The target is the DNA-binding domain-containing protein of the methylated-DNA-[protein]-cysteine S-methyltransferase type from Gammaproteobacteria.

Target sequence: MALIQTFNRKDVGKLNKRERIWQAVSRIPRGKVATYGQVARLAGLPGYARYVGYTMKMLPSGSKMPWFRVVNSQGQLSFPKHSEQYRAQQEKLEAEGVVFSEGKFCLQAYQWVID

Starting minibinder sequence: QSLADMSPEERHRYFDEVFGEPMDEAAKERYAQDPEFIEYYEEMAKNPEWREFAEFELRILEEVREELKRRQ

Predicted starting complex, target first:
């Protein structure tokens, strides 16, 4: 908690692109989601949604980064549907109150609204 | 199928589809000229799971850099 808050509040202007993405993702509240493009824009990297996706998929095992709150713009998870990663992401979102129907959820209901 | 089971080409196409931002020519030129993103792929290549994919992507961007030099 304290390390995440310190990271998010300090040195944002000196962070490399990957660190800016981590900062942006760390700000997504529990029970909310953000699209890859939204995270990229929040990180000051419009047009870099692809690299947001790479960053989320390359996190080390055991990472505390809330990678699972980053979704595509259609309210779908971005792993192959039968993969362990798909199941893990869905379970984590469901634990935070996101309701899935037929592998989708209502993006408008859960998308983080940023000032 | 997991990402680890995809060839570099399959993984590239998969990411084009699921992230909604295909690596089109404008994006390739932007990325090829960004040293920080080249370094990011080089770091990615140090992870054995991602090495082949990262090398595949770097080859694409190197070809773009060579083409840009010919146009300059």
């Amino acid at each position: 908690m304290a390390l995440i808050q310190t990271f998010n509040r300090k040195d944002v202007g000196k962070l490399n692109k990957r660190e800016r993405i981590w900062q942006a993702v760390s700000r997504i509240p529990r029970g909310k989601v953000a699209t890859y493009g939204q995270v990229a824009r929040l990180a000051g990297l419009p047009g870099y949604a692809r690299y947001v996706g790479y960053t989320m998929k390359m996190l080390p095992s055991g990472s505390k980064m809330p990678w699972f709150r980053v979704v595509n713009s259609q309210g779908q998870l971005s792993f192959p549907k039968h993969s362990e990663q798909y199941r893990a992401q869905q379970e984590k979102l469901e634990a935070e109150g996101v309701v899935f129907s037929e592998g989708k959820f209502c993006l408008q209901a859960y998308q983080w609204v940023i000032d | 199928q997991s990402l680890a089971d995809m060839s570099p080409e399959e993984r590239h196409r998969y990411f084009d589809e699921v992230f909604g931002e295909p690596m089109d020519e404008a994006a390739k030129e932007r990325y090829a000229q960004d040293p920080e993103f080249i370094e990011y792929y080089e770091e990615m290549a140090k992870n054995p799971e991602w090495r082949e994919f990262a090398e595949f992507e770097l080859r694409i961007l190197e070809e773009v850099r060579e083409e840009l030099k010919r146009r300059q």

Nothing here is measured: every structure and every effect on binding is a model's prediction.

Q: With the starting design as the parent sequence, what does Y14I do in the binder's first helix?

A: It is predicted to diminish binding sharply. Tyr14 hydrogen-bonds to the backbone of target Ser78 and Phe79 and rests against Phe79 and Pro80. Isoleucine has neither ring nor hydroxyl, which may be why the variant cannot be placed reliably. The parent sequence stays.

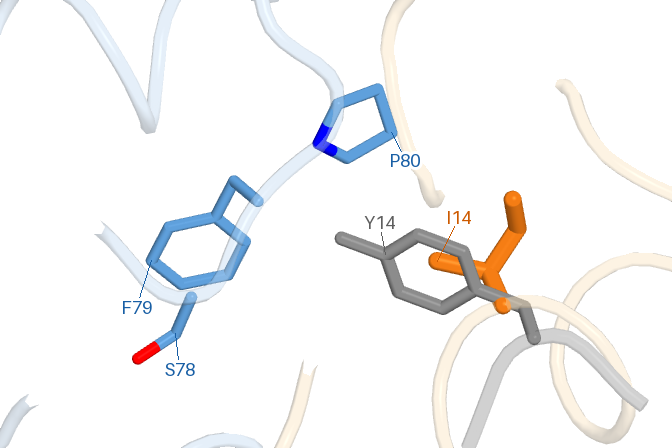
Y14I beside target Ser78, Phe79 and Pro80, with the old side chain gray, the new one orange and target residues blue. These views use one predicted model apiece and draw its polar contacts as dashes; the text counts only contacts that most of the models share.

Q: How do Y31F in helix 2 and W50Y in helix 4 fare together?

A: They come out far behind in the prediction and are dropped. Binder Tyr31 hydrogen-bonds to the backbone of target Gly47 and touches Tyr48, while binder Trp50 covers target Lys57 and Met58. Either the lost hydroxyl or the smaller ring could matter, but the variant's placement is too uncertain to say.

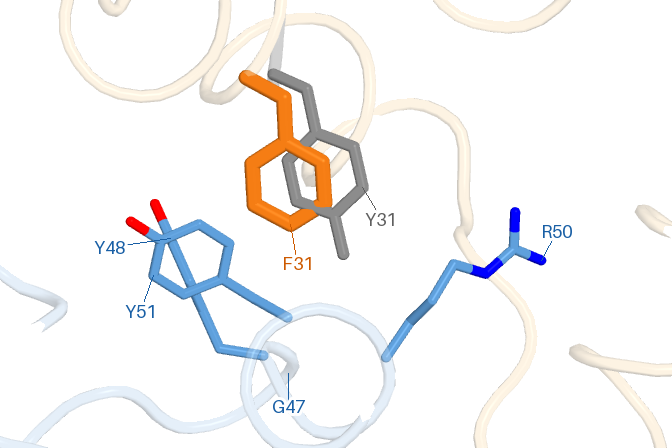
Y31F near target Gly47, Tyr48, Arg50 and Tyr51.

Q: What about M23G, in the loop after helix 1, with E36A in helix 3?

A: The pair underperforms in silico and is set aside. Binder Met23 lies against target Arg50, and binder Glu36 holds target Lys17 by a salt bridge and a bond to its backbone. The variant docks differently, with Gly23 only grazing target Ser78 and Ala36 lacking a lasting partner. Both losses may contribute.

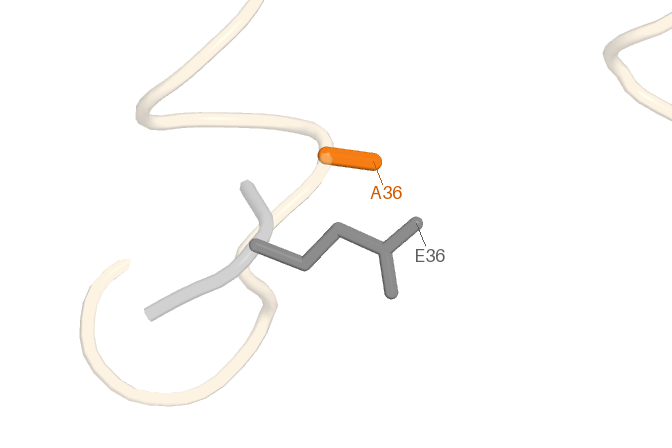
E36A, with the old binder laid onto the new pose and no target residue close enough to draw.

Q: What follows from Y14W in helix 1?

A: The calculation disfavors it, so Tyr14 remains. No dependable binding arrangement emerges. Tryptophan is aromatic, but like isoleucine it lacks a hydroxyl, suggesting that tyrosine's shape and hydrogen bonding suit the target loop at Ser78 and Phe79.

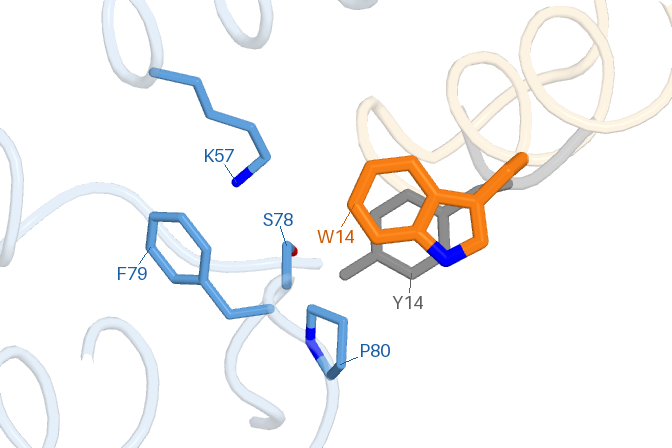
Y14W laid onto the earlier pose, beside target Lys57, Ser78, Phe79 and Pro80.

Q: Suppose a trial combines R30E in helix 2 with Y41F in helix 3?

A: This is predicted to be damaging, and neither change is kept. Binder Arg30 hydrogen-bonds to the backbone of target Gly47 and leans on Tyr48; binder Tyr41 meets target Tyr54. Glutamate cannot donate a hydrogen bond as arginine does, a plausible cost, though the new contacts are uncertain and the two changes are not separated.

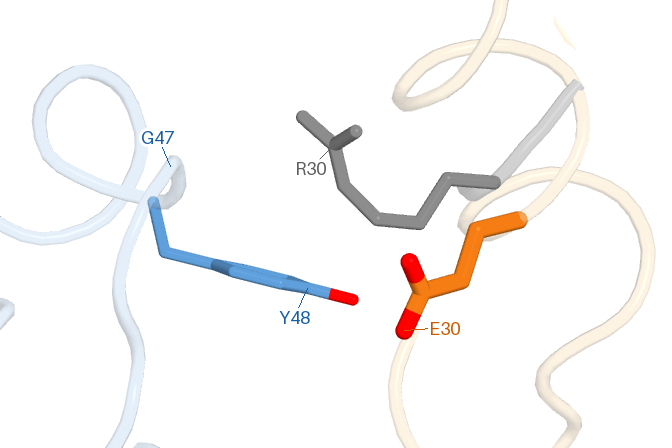
R30E laid onto the earlier pose, next to target Gly47 and Tyr48.

Q: And R30I by itself?

A: It underperforms badly in silico, so Arg30 stays. The model finds no convincing way to seat the variant. Neither isoleucine nor glutamate offers arginine's long reach and donor groups, so the bond to the backbone of target Gly47 probably matters.

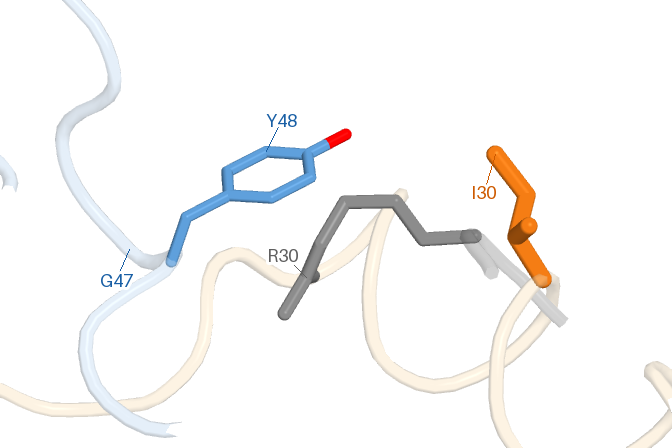
R30I with target Gly47 and Tyr48.

Q: Where do E36D in helix 3 and E57P in helix 4 leave the design?

A: Far behind in the prediction, and both are discarded. Aspartate keeps the charge of binder Glu36 but may fall short of target Lys17. Binder Glu57 only brushes target Arg50 and Tyr54, yet proline there could disrupt the helix. Without a trustworthy complex, both explanations remain open.

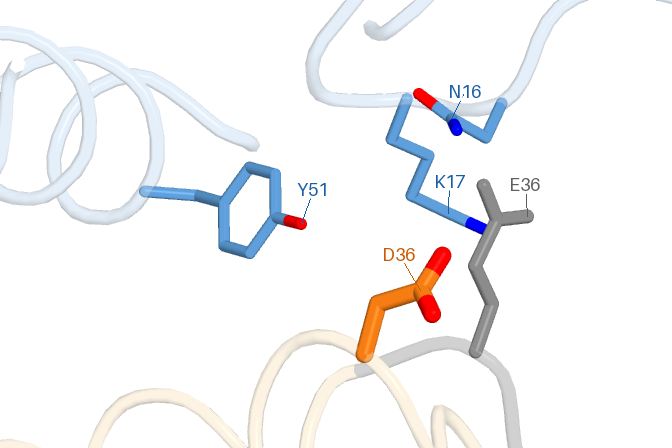
E36D near target Asn16, Lys17 and Tyr51.

Q: What is the effect of Y40L in helix 3?

A: It is predicted to boost binding and enters the parent sequence. Tyr40 touches target Arg18 and Tyr51 and hydrogen-bonds to Thr55. Leucine gives up that bond and nestles against target Tyr51 and Tyr54, whose rings plausibly suit a compact nonpolar neighbor. Elsewhere, binder Val18 now meets target Tyr36, and binder Tyr31 and Phe37 reach target Arg50.

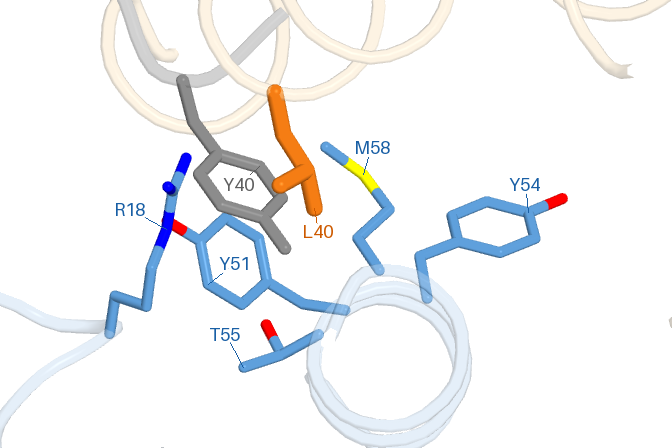
Y40L among target Arg18, Tyr51, Tyr54, Thr55 and Met58.

Q: What happens with L3Y in the N-terminal loop and F53H in helix 4?

A: The variant outperforms the parent sequence in silico and replaces it. Tyr3 keeps leucine's contacts with target Phe79 and Pro80 and adds a hydrogen bond to Lys57. His53 lies against target Tyr54, as phenylalanine does, and also hydrogen-bonds to it. Binder Glu57 gains a salt bridge to target Arg50 and a hydrogen bond to Tyr54, while binder Phe19 loses target Lys57. Adding polar bonds while preserving packing may explain the gain, though neither change can be credited alone.

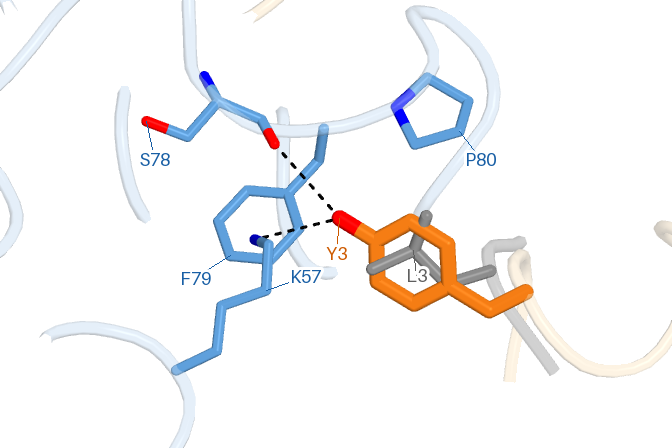
L3Y beside target Lys57, Ser78, Phe79 and Pro80.

Q: How does the design respond to D16W in helix 1 with L40S in helix 3?

A: The calculation strongly disfavors the pair, which is not carried forward. Tryptophan cannot make the salt bridge from binder Asp16 to target Arg50, and small, polar serine seems a poor substitute for leucine against target Tyr51, Tyr54 and Met58. Either could explain why the variant has no reliable placement.

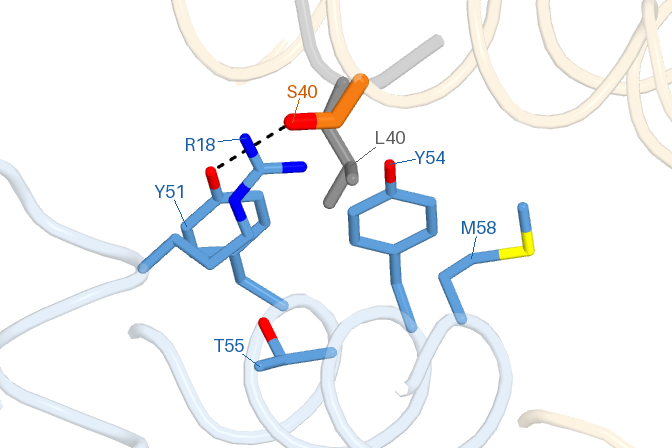
L40S with target Arg18, Tyr51, Tyr54, Thr55 and Met58.

Q: What does E36T do on its own in helix 3?

A: It is predicted to be highly damaging, and Glu36 is retained. Threonine still hydrogen-bonds to target Lys17 and also touches Tyr51, but the salt bridge and the bond to the lysine's backbone disappear. Binder Leu40 also loses target Tyr54, and new contacts elsewhere do not compensate. Taken with the alanine and aspartate trials, this suggests that both charge and length count.

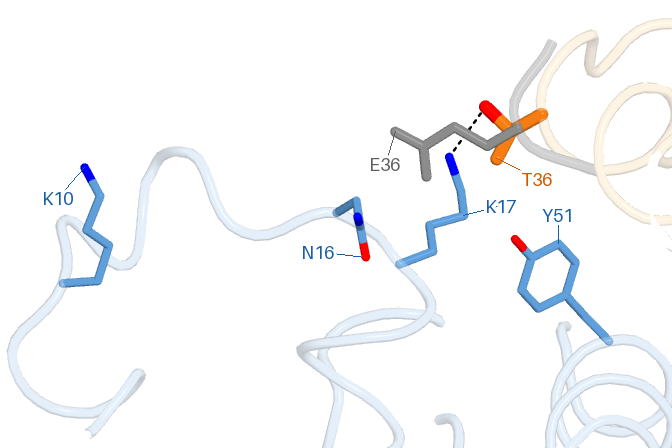
E36T near target Lys10, Asn16, Lys17 and Tyr51.

Q: What of Y41L in helix 3 together with P48E in helix 4?

A: They come out ahead in the prediction, and both join the parent sequence. Leu41 touches target Tyr54 just as tyrosine does, and position 48 has no persistent target contact before or after. Binder Glu36 gains contact with target Asn16 and a hydrogen bond from its own backbone to target Tyr51, while some packing is lost elsewhere. The contacts do not clearly explain the gain or assign it to either change.

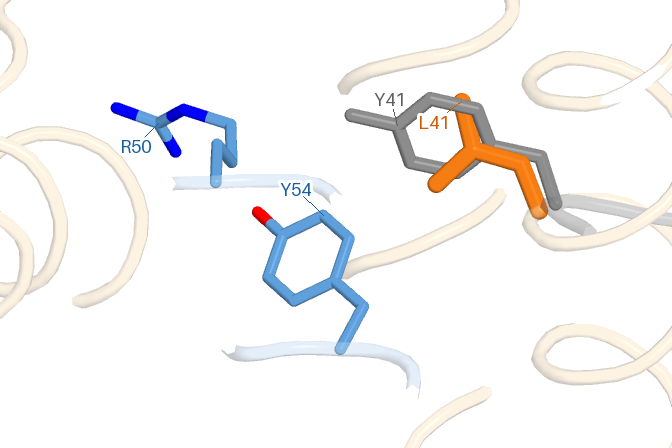
Y41L beside target Arg50 and Tyr54.

Q: How does D16R in helix 1 compare?

A: It is predicted to diminish binding, so Asp16 stays. The salt bridge to target Arg50 vanishes, Arg16 finds no stable partner, and binder Tyr3 loses its hydrogen bonds to target Lys57 and Ser78. A positive charge is probably unwelcome beside the target's arginine.

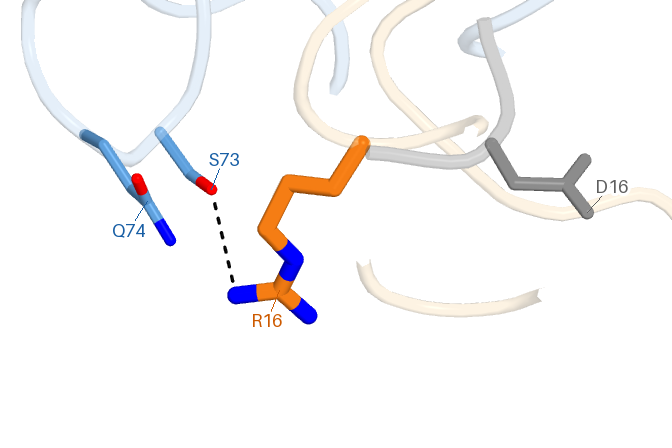
D16R, with the old binder laid onto the new pose, near target Ser73 and Gln74.

Q: And the neighboring change, F15L?

A: It is predicted to be tolerated, finishing about level, and is not adopted. Phe15 presses against target Tyr54 and Lys57, whereas leucine merely skims Arg50 and Tyr54. Binder Tyr3 loses hydrogen bonds, but new ones from binder Glu36 to target Tyr51 and from binder Glu49 to target Gln85 may offset the losses.

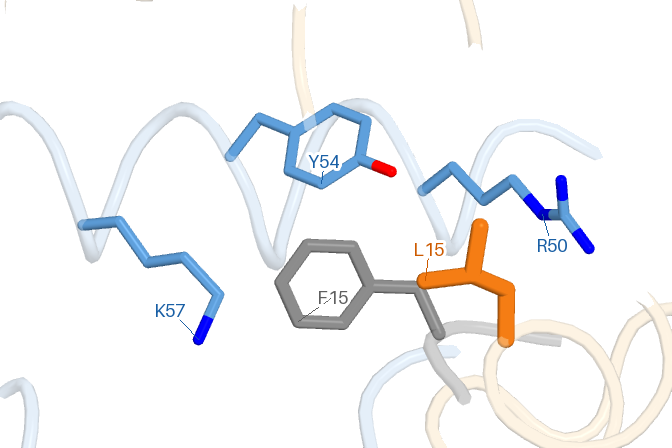
F15L with target Arg50, Tyr54 and Lys57.

Q: What comes of E21Y and M23G, both in the loop after helix 1?

A: The variant underperforms by a wide margin in silico and is dropped. Binder Glu21 hydrogen-bonds to the backbone of target Tyr48, Ala49 and Arg50, and binder Met23 flanks that arginine. Neither replacement keeps a steady hold. A carboxylate suits the exposed amides at the start of a helix, so losing Glu21 is a likely cost, although glycine may also loosen the loop.

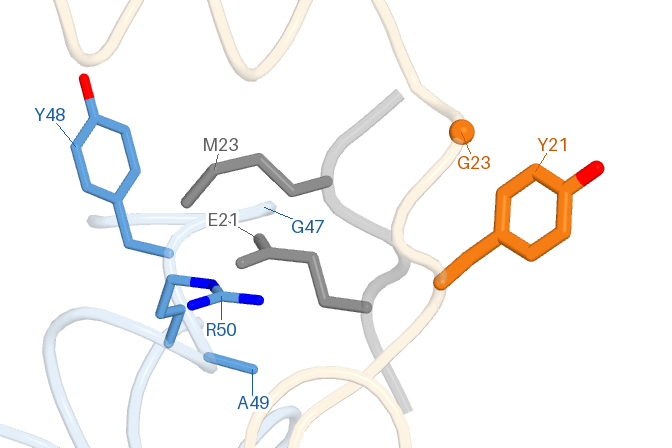
E21Y and M23G near target Gly47, Tyr48, Ala49 and Arg50.

Q: What if F15Y in helix 1 accompanies Y31G in helix 2?

A: The pair is disfavored by the calculation, leaving the parent sequence unchanged. Tyr15 preserves the contacts with target Tyr54 and Lys57. Gly31, however, forfeits the bond to target Gly47 and the packing against Tyr48 and Arg50. That makes Y31G the likelier cause, though the trial does not isolate it.

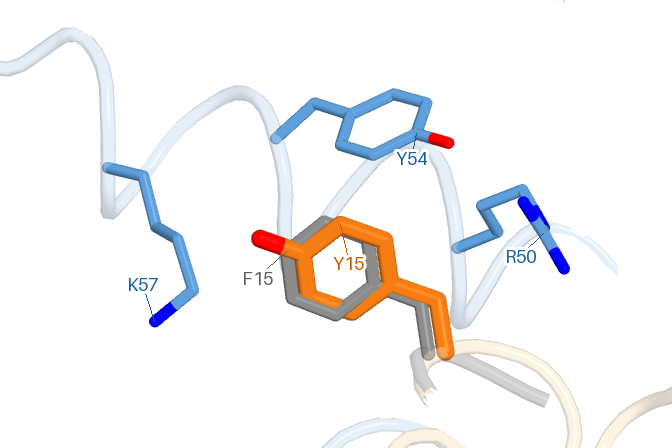
F15Y beside target Arg50, Tyr54 and Lys57.

Q: How does F19V in helix 1 turn out?

A: It comes out roughly even in the prediction, and Phe19 stays. Valine keeps contact with target Tyr36, Ala49 and Arg50 but no longer reaches Gly53 or Tyr54, while binder Val18 picks up target Tyr36. A smaller nonpolar side chain appears sufficient here.

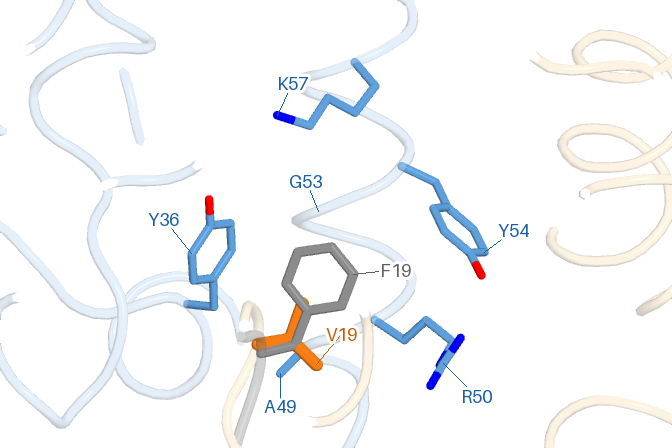
F19V among target Tyr36, Ala49, Arg50, Gly53, Tyr54 and Lys57.

The best design overall carries L3Y, Y40L, Y41L, P48E and F53H, and it far outperforms the starting design in silico, with a confidently modelled interface.

Final sequence: QSYADMSPEERHRYFDEVFGEPMDEAAKERYAQDPEFIELLEEMAKNEEWREHAEFELRILEEVREELKRRQ

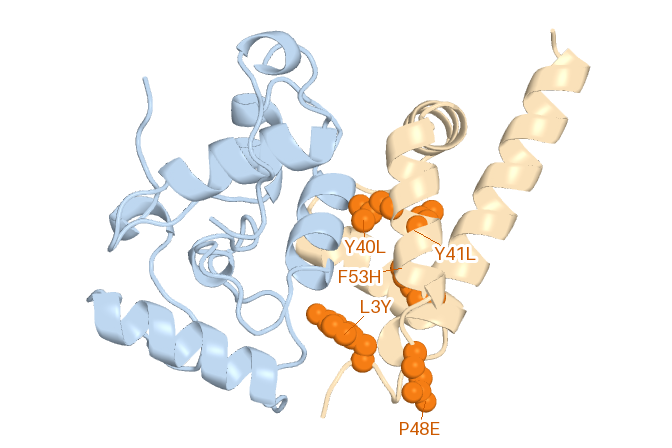
The whole final complex, with the target pale blue, the binder pale orange and the side chains that differ from the start as orange spheres.

What, then, does this target want from a binder? The predictions favor nonpolar packing over target Tyr51, Tyr54 and Met58, supplied by binder Phe37, Leu40, Leu41 and Met44, with leucine preferred to tyrosine at position 40. Nearby, binder positions 15 and 19 each tolerate a smaller hydrophobic residue.

Around that patch, the predictions favor acids facing the target's positive charges: binder Glu36 at target Lys17, binder Asp16 and Glu57 at target Arg50, and binder Glu43, never varied, at target Arg18. They also favor hydrogen bonds from binder Glu21, Arg30 and Tyr31 to the target backbone from Gly47 to Arg50. Rings that both pack and hydrogen-bond, binder Tyr3 and His53, are favored as a pair. Tyrosine is also preferred at binder position 14 in the starting design, although Tyr3 is the one that holds the target's Ser78 to Pro80 loop in the final model.

The predictions argue against removing or reversing the tested salt-bridging charges and against replacing backbone-bonding side chains with ones that cannot make those bonds. From paired changes only, they also caution against shortening binder Glu36, placing serine at position 40, putting glycine at contact positions and introducing proline at position 57.